Researcher: How does a minibinder grip a surface where exposed hydrophobic side chains and a strand edge lie among acidic and basic groups? That is the problem posed by PqqD, the bacterial peptide chaperone of pyrroloquinoline quinone biosynthesis.

The target sequence is: MTTPHATPQAIPRLRRGVRCAYDRTRDTDVVLFPEGVLLLNPTASAVLDACDGATSIAAITHTLATEFHGVQATDILDLLTRLAARRVVDLD

The starting binder, 65 residues long, is: LPRRAAAPGGRFGGEANRRPQILAVSAREKAEIFAKELRQYYDEMSPEDRAFFERRIARFRRLIQ

A model of the two together, with the target as the first chain:
Amino acid sequence: MTTPHATPQAIPRLRRGVRCAYDRTRDTDVVLFPEGVLLLNPTASAVLDACDGATSIAAITHTLATEFHGVQATDILDLLTRLAARRVVDLD
Amino acid sequence: LPRRAAAPGGRFGGEANRRPQILAVSAREKAEIFAKELRQYYDEMSPEDRAFFERRIARFRRLIQ
């Protein structure tokens, strides 16, 4: 049972080799990592930008809720769980 | 741990993108994006990270040929 699961107390950070960029052709934020590329909508990109290894998911959620109306804690937890499963982020 | 480098400038999708999403794109589109960004991504890596990544990139490149 080693599948990571995001909790509000977890403090996410980008894994080694992960880089963020912008694809001008598709007007989309992208994440480059050793196993591939992910394309993120603006809200997902903002979540990943906040993954600094010093801020809990609860705190990230609070901040993003002030910037994006209607963002839900469960949606952020789901995103981070999926990113951890893809080895893009680490959850403590 | 260092903060992630600044994202490319100011783009956002407005209120329509309330939920954070990983967008579905084809393997061809991923390869195109990767090829465009590879030079900067590679140039910013340490030599140790480059060696580690090159083994994985080679596998990825074969899949998109």

Modeller: All structures here are predicted, and every outcome is computed from their interfaces rather than measured. Each step makes substitutions in the binder and is compared with the running best, initially your starting design.

Researcher: What does P20->F/K36->Y do?

Modeller: It is expected to hurt badly. The binder's loop residue P20 nestles against target T43, A44, D75, I76 and L79, while K36, in its first helix, forms a salt bridge with target D23. With both replaced by aromatics, the binder cannot be placed reliably, and either could be responsible.

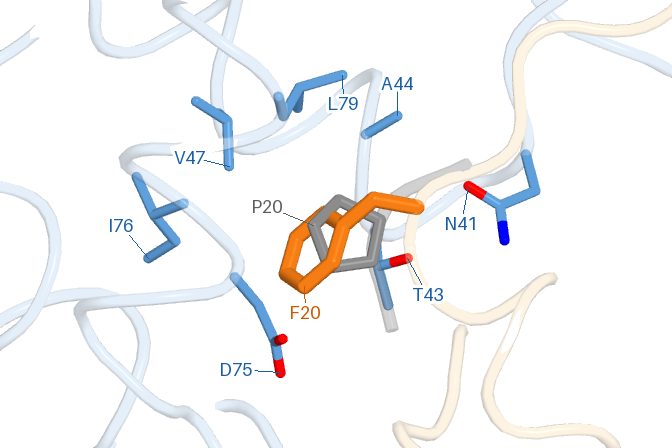
P20->F beside target T43, A44, D75 and L79, with the old side chain gray, the new one orange and target residues blue. The close-ups each come from a single predicted structure, whose polar contacts are dashed; the text goes by what most predictions agree on, which may be fewer bonds.

Researcher: And P20->E alone?

Modeller: This too should hurt greatly, and no dependable binding mode emerges. Glutamate probably brings an unwelcome charge near target D75 and L79, while giving up proline's backbone restraint.

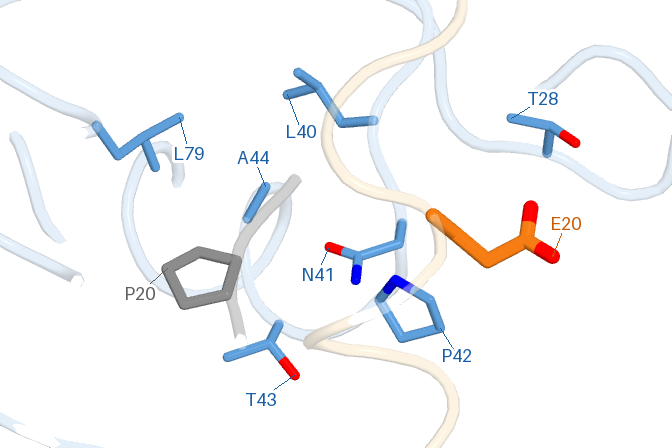
P20->E overlaid on the earlier pose, with target T43, A44 and L79.

Researcher: What about L1->E/R19->L?

Modeller: The pair is expected to hurt severely, leaving the binder's position uncertain. Binder L1 has no lasting contact, but its loop residue R19 pairs with target D75. Leucine cannot keep that salt bridge, a plausible cause that this step does not isolate.

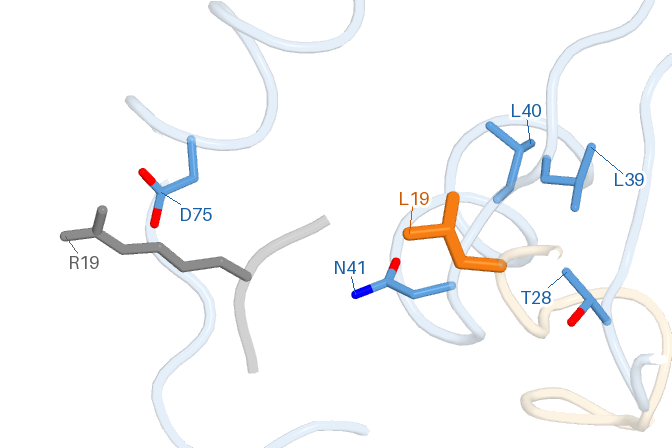
R19->L overlaid on the earlier pose, with target N41 and D75.

Researcher: How does R11->L/P20->N fare?

Modeller: It should hurt a great deal, with no convincing complex predicted. Binder R11 has no regular partner to lose, whereas P20 does. Aromatic, acidic and neutral polar replacements all appear in poor variants, suggesting that proline's compact ring matters, although only glutamate is tested alone.

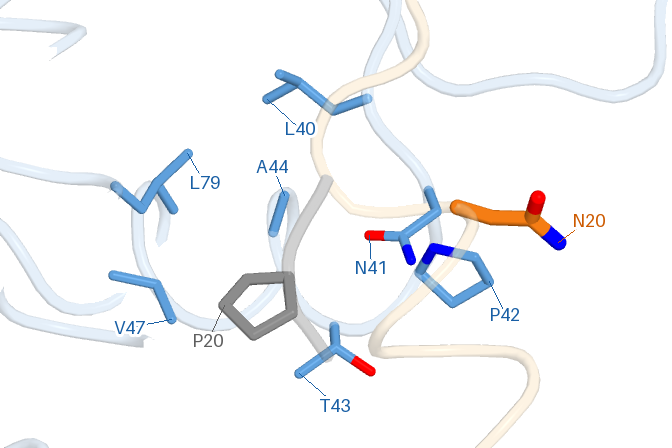
P20->N overlaid on the earlier pose, with target T43, A44 and L79.

Researcher: And R11->T by itself?

Modeller: Essentially no change is expected. Neither side chain holds onto the target from this loop position. Binder F12 gains contact with target F68 while binder N17 leaves target P42. The starting design remains the running best.

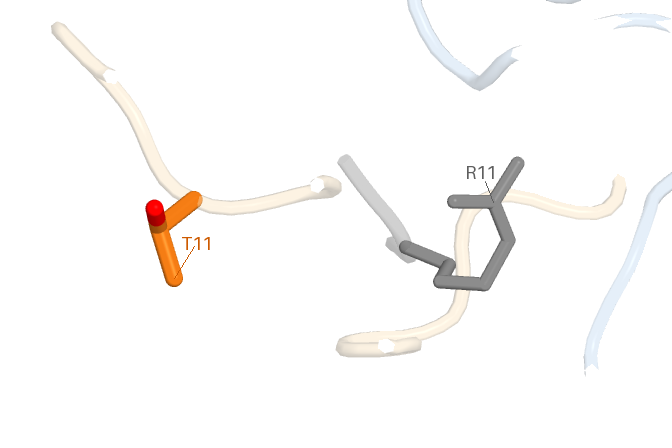
R11->T with the old binder overlaid on the new pose and no target residue near enough to draw.

Researcher: What happens with K30->A/K36->D?

Modeller: This is expected to help greatly, and both substitutions are carried forward. In the first helix, alanine keeps K30's contact with target V37, offering that nonpolar residue a small, uncharged neighbour. D36 gives up lysine's salt bridge to target D23 and hydrogen bond to T25, and trades a like charge near target R26 for one near D23.

Those contacts hardly explain the gain. However, the binder also shifts, bringing its R11 and F12 against target L39, so the benefit may lie in the overall fit. Neither substitution can take the credit alone.

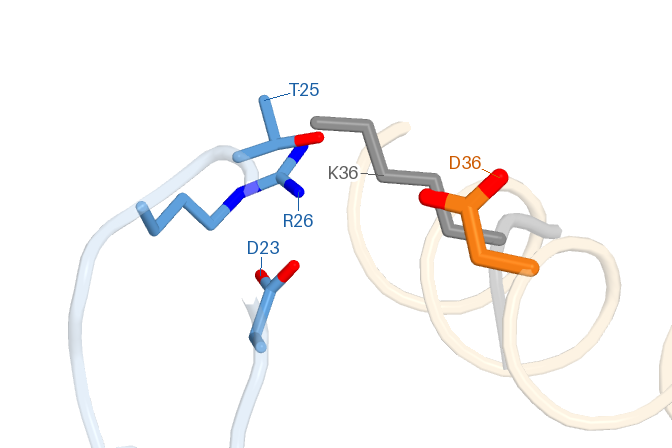
K36->D with target D23, T25 and R26.

Researcher: On that new background, what does R56->M do?

Modeller: It should make little difference, and is not kept. In the second helix, arginine lies against target P34 and hydrogen-bonds to its backbone. Methionine preserves only the packing, which suggests that the hydrogen bond is dispensable.

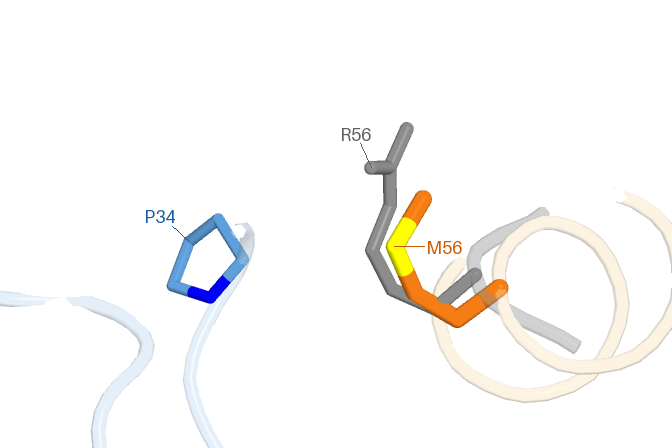
R56->M with target P34.

Researcher: What about I33->V/F52->I?

Modeller: Expect it to hurt badly. Binder I33, in the first helix, meets target R26, L32 and V37, and binder F52, in the second, rests on target P34. The smaller replacements may underfill these contacts, but the variant's placement is too uncertain to tell.

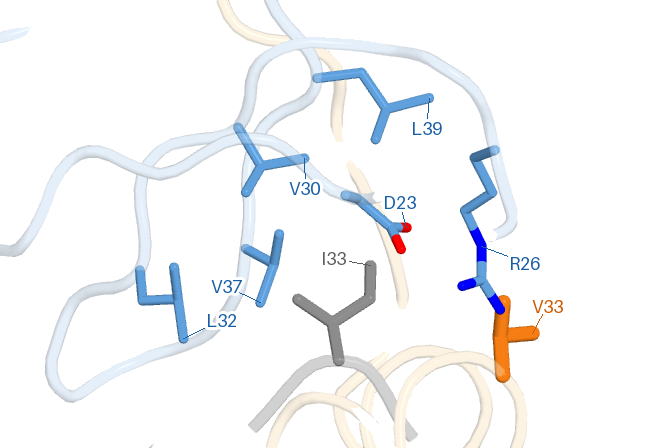
I33->V overlaid on the earlier pose, with target R26, L32 and V37.

Researcher: And R4->H/Q21->Y?

Modeller: Together they are expected to hurt heavily. These loop residues lose polar links, R4 its salt bridge with target D49 and Q21 its backbone hydrogen bonding with target N41. In the shifted complex, histidine only grazes target P42, and tyrosine brushes L39 and L40. Either loss could matter.

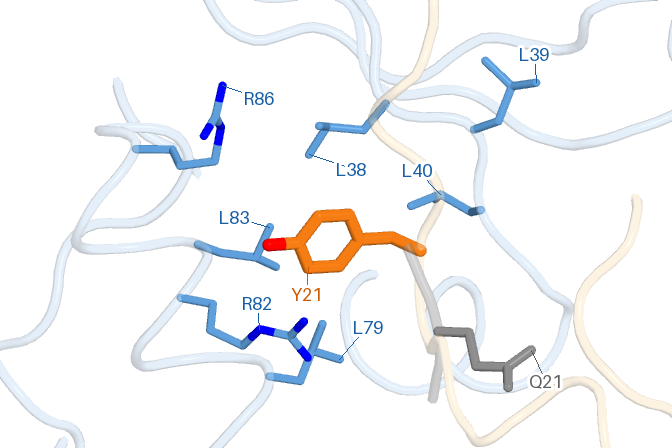
Q21->Y with target L38, L39, L40 and L79.

Researcher: How about F34->T/F52->T?

Modeller: That should hurt severely, and the binder finds no trustworthy position. Its F34, in the first helix, covers target L32 and V37, as its F52 covers target P34. Small, polar threonines are probably poor substitutes for rings on these nonpolar surfaces.

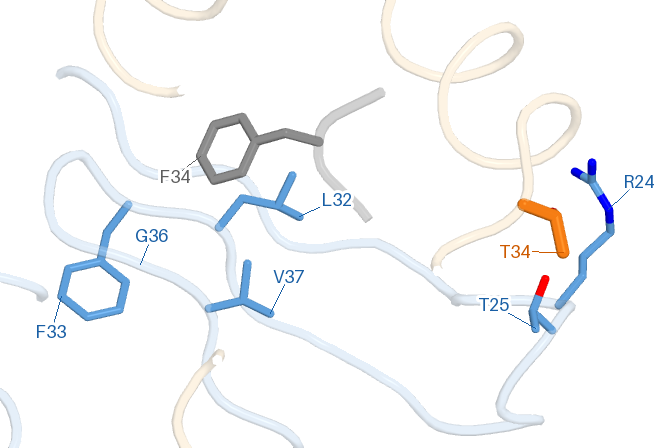
F34->T overlaid on the earlier pose, with target L32 and V37.

Researcher: What does F34->P/M45->Y give?

Modeller: Another variant expected to hurt greatly, with its docking unresolved. Proline removes the ring from target L32 and V37 and may distort the helix. Binder M45, in the loop between the helices, only skims target R19, but its replacement could contribute too.

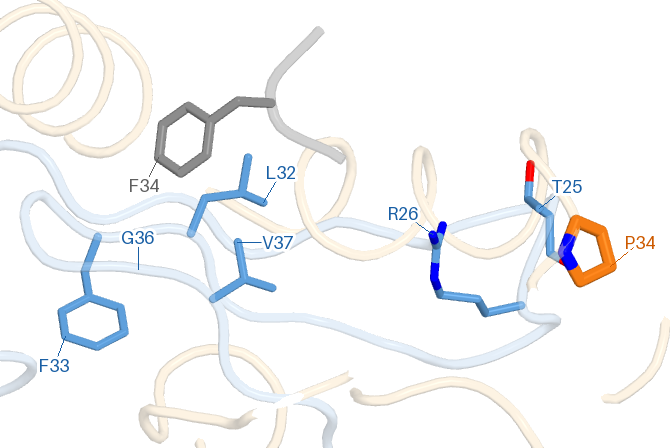
F34->P overlaid on the earlier pose, with target L32 and V37.

Researcher: And V25->I/F52->I?

Modeller: Although both stay hydrophobic, they should hurt a lot. At binder loop position 25, isoleucine still touches target V37 and L39 but loses the backbone hydrogen bond to V37. Binder I52 meets target P34 and E35. The binder shifts, and its E29 and E32 lose their salt bridges to target R26. Every variant replacing F52 fares poorly, though always with another substitution present.

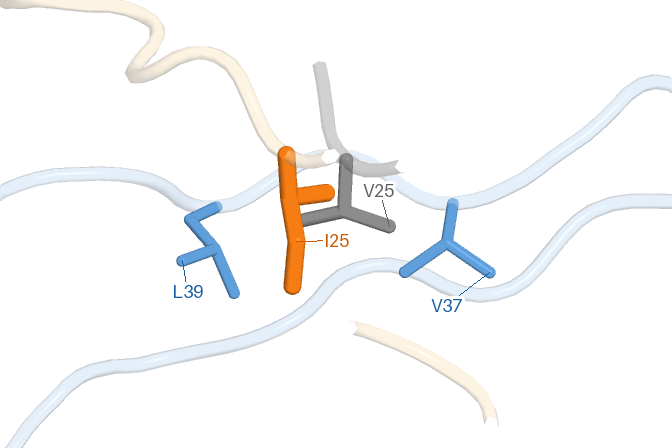
V25->I with target V37 and L39.

Researcher: What does F34->M do alone?

Modeller: It is expected to hurt badly. Methionine still reaches target L32 and V37, yet binder V25 loses its backbone hydrogen bond and binder I33 leaves target L32. Hydrophobicity alone seems insufficient, and the ring's shape may hold neighbouring contacts in register.

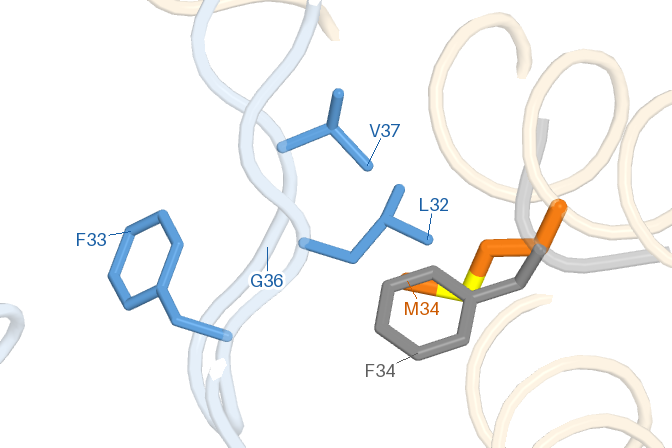
F34->M with target L32, F33, G36 and V37.

Researcher: And M45->H?

Modeller: This should hurt severely, leaving no credible bound arrangement. Methionine's faint contact with target R19 does not explain that. It may instead support the binder's own fold, which is also a reason not to blame proline alone for F34->P/M45->Y.

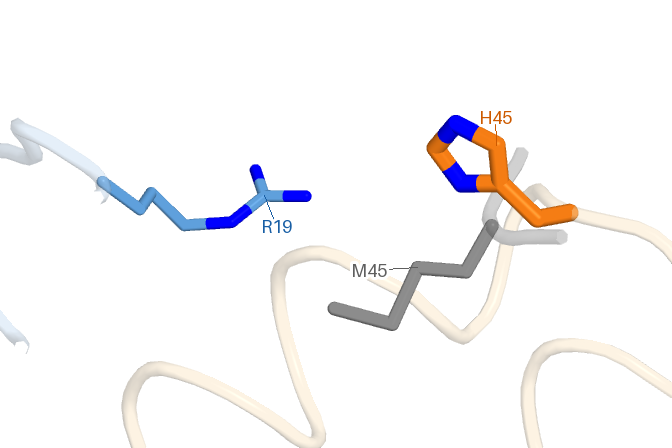
M45->H overlaid on the earlier pose, with target R19.

Researcher: What about A7->K/E32->W?

Modeller: The combination is expected to hurt greatly, and the complex becomes uncertain. Binder A7, in a loop, scarcely reaches target D27, while E32, in the first helix, pairs with target R26. Tryptophan cannot supply that countercharge, though the added lysine may also matter.

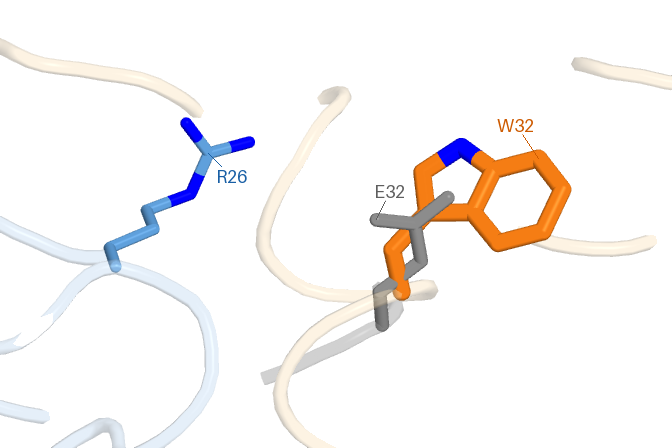
E32->W with target R26.

Researcher: How does E37->V fare?

Modeller: It is expected to help, and becomes the running best. In the first helix, glutamate touches target L32 and forms a salt bridge with target R19. Valine gives up the bridge and sits against target L32 and D23, plausibly suiting the leucine better while removing an acid near the aspartate. Binder D36 also gains a salt bridge with target R26, and binder I33 exchanges target L32 for V30.

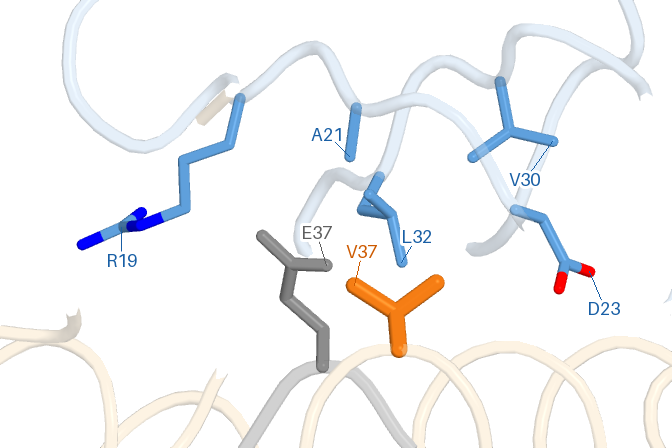
E37->V with target R19, D23, V30 and L32.

Researcher: Which design is best overall?

Modeller: The one carrying K30->A/K36->D/E37->V, which together are expected to help greatly relative to the start. Its interface is predicted with confidence.

Its sequence is: LPRRAAAPGGRFGGEANRRPQILAVSAREAAEIFADVLRQYYDEMSPEDRAFFERRIARFRRLIQ

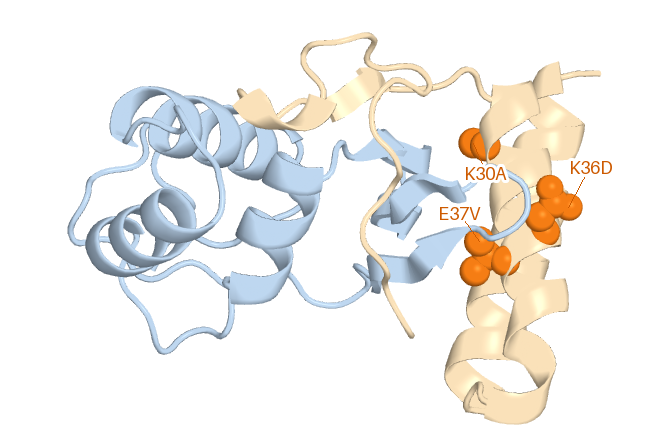
The whole final complex, with the target pale blue, the binder pale orange and side chains that differ from the start as orange spheres.

Researcher: So what does this target want from a binder?

Modeller: The predictions favor a compact proline at binder position 20, against target T43, A44 and L79, followed by a stretch whose Q21, L23 and V25 pair through the backbone with target N41, L39 and V37. Over target L32 and V37, they favor a nonpolar helix face, with aromatic F34 flanked by small A30 and branched I33 and V37. They also favor keeping binder M45 and probably the F52 ring on target P34.

Around that core, binder R19 complements target D75, and binder E32 and D36 complement target R26. Evidence for these charges, and for A30 and I33, comes only from paired substitutions. Binder positions 11 and 56 tolerate threonine and methionine, respectively. The changes to avoid appear to be replacing P20, trimming the central hydrophobic side chains and disturbing the backbone pairing, even with substitutions that look conservative.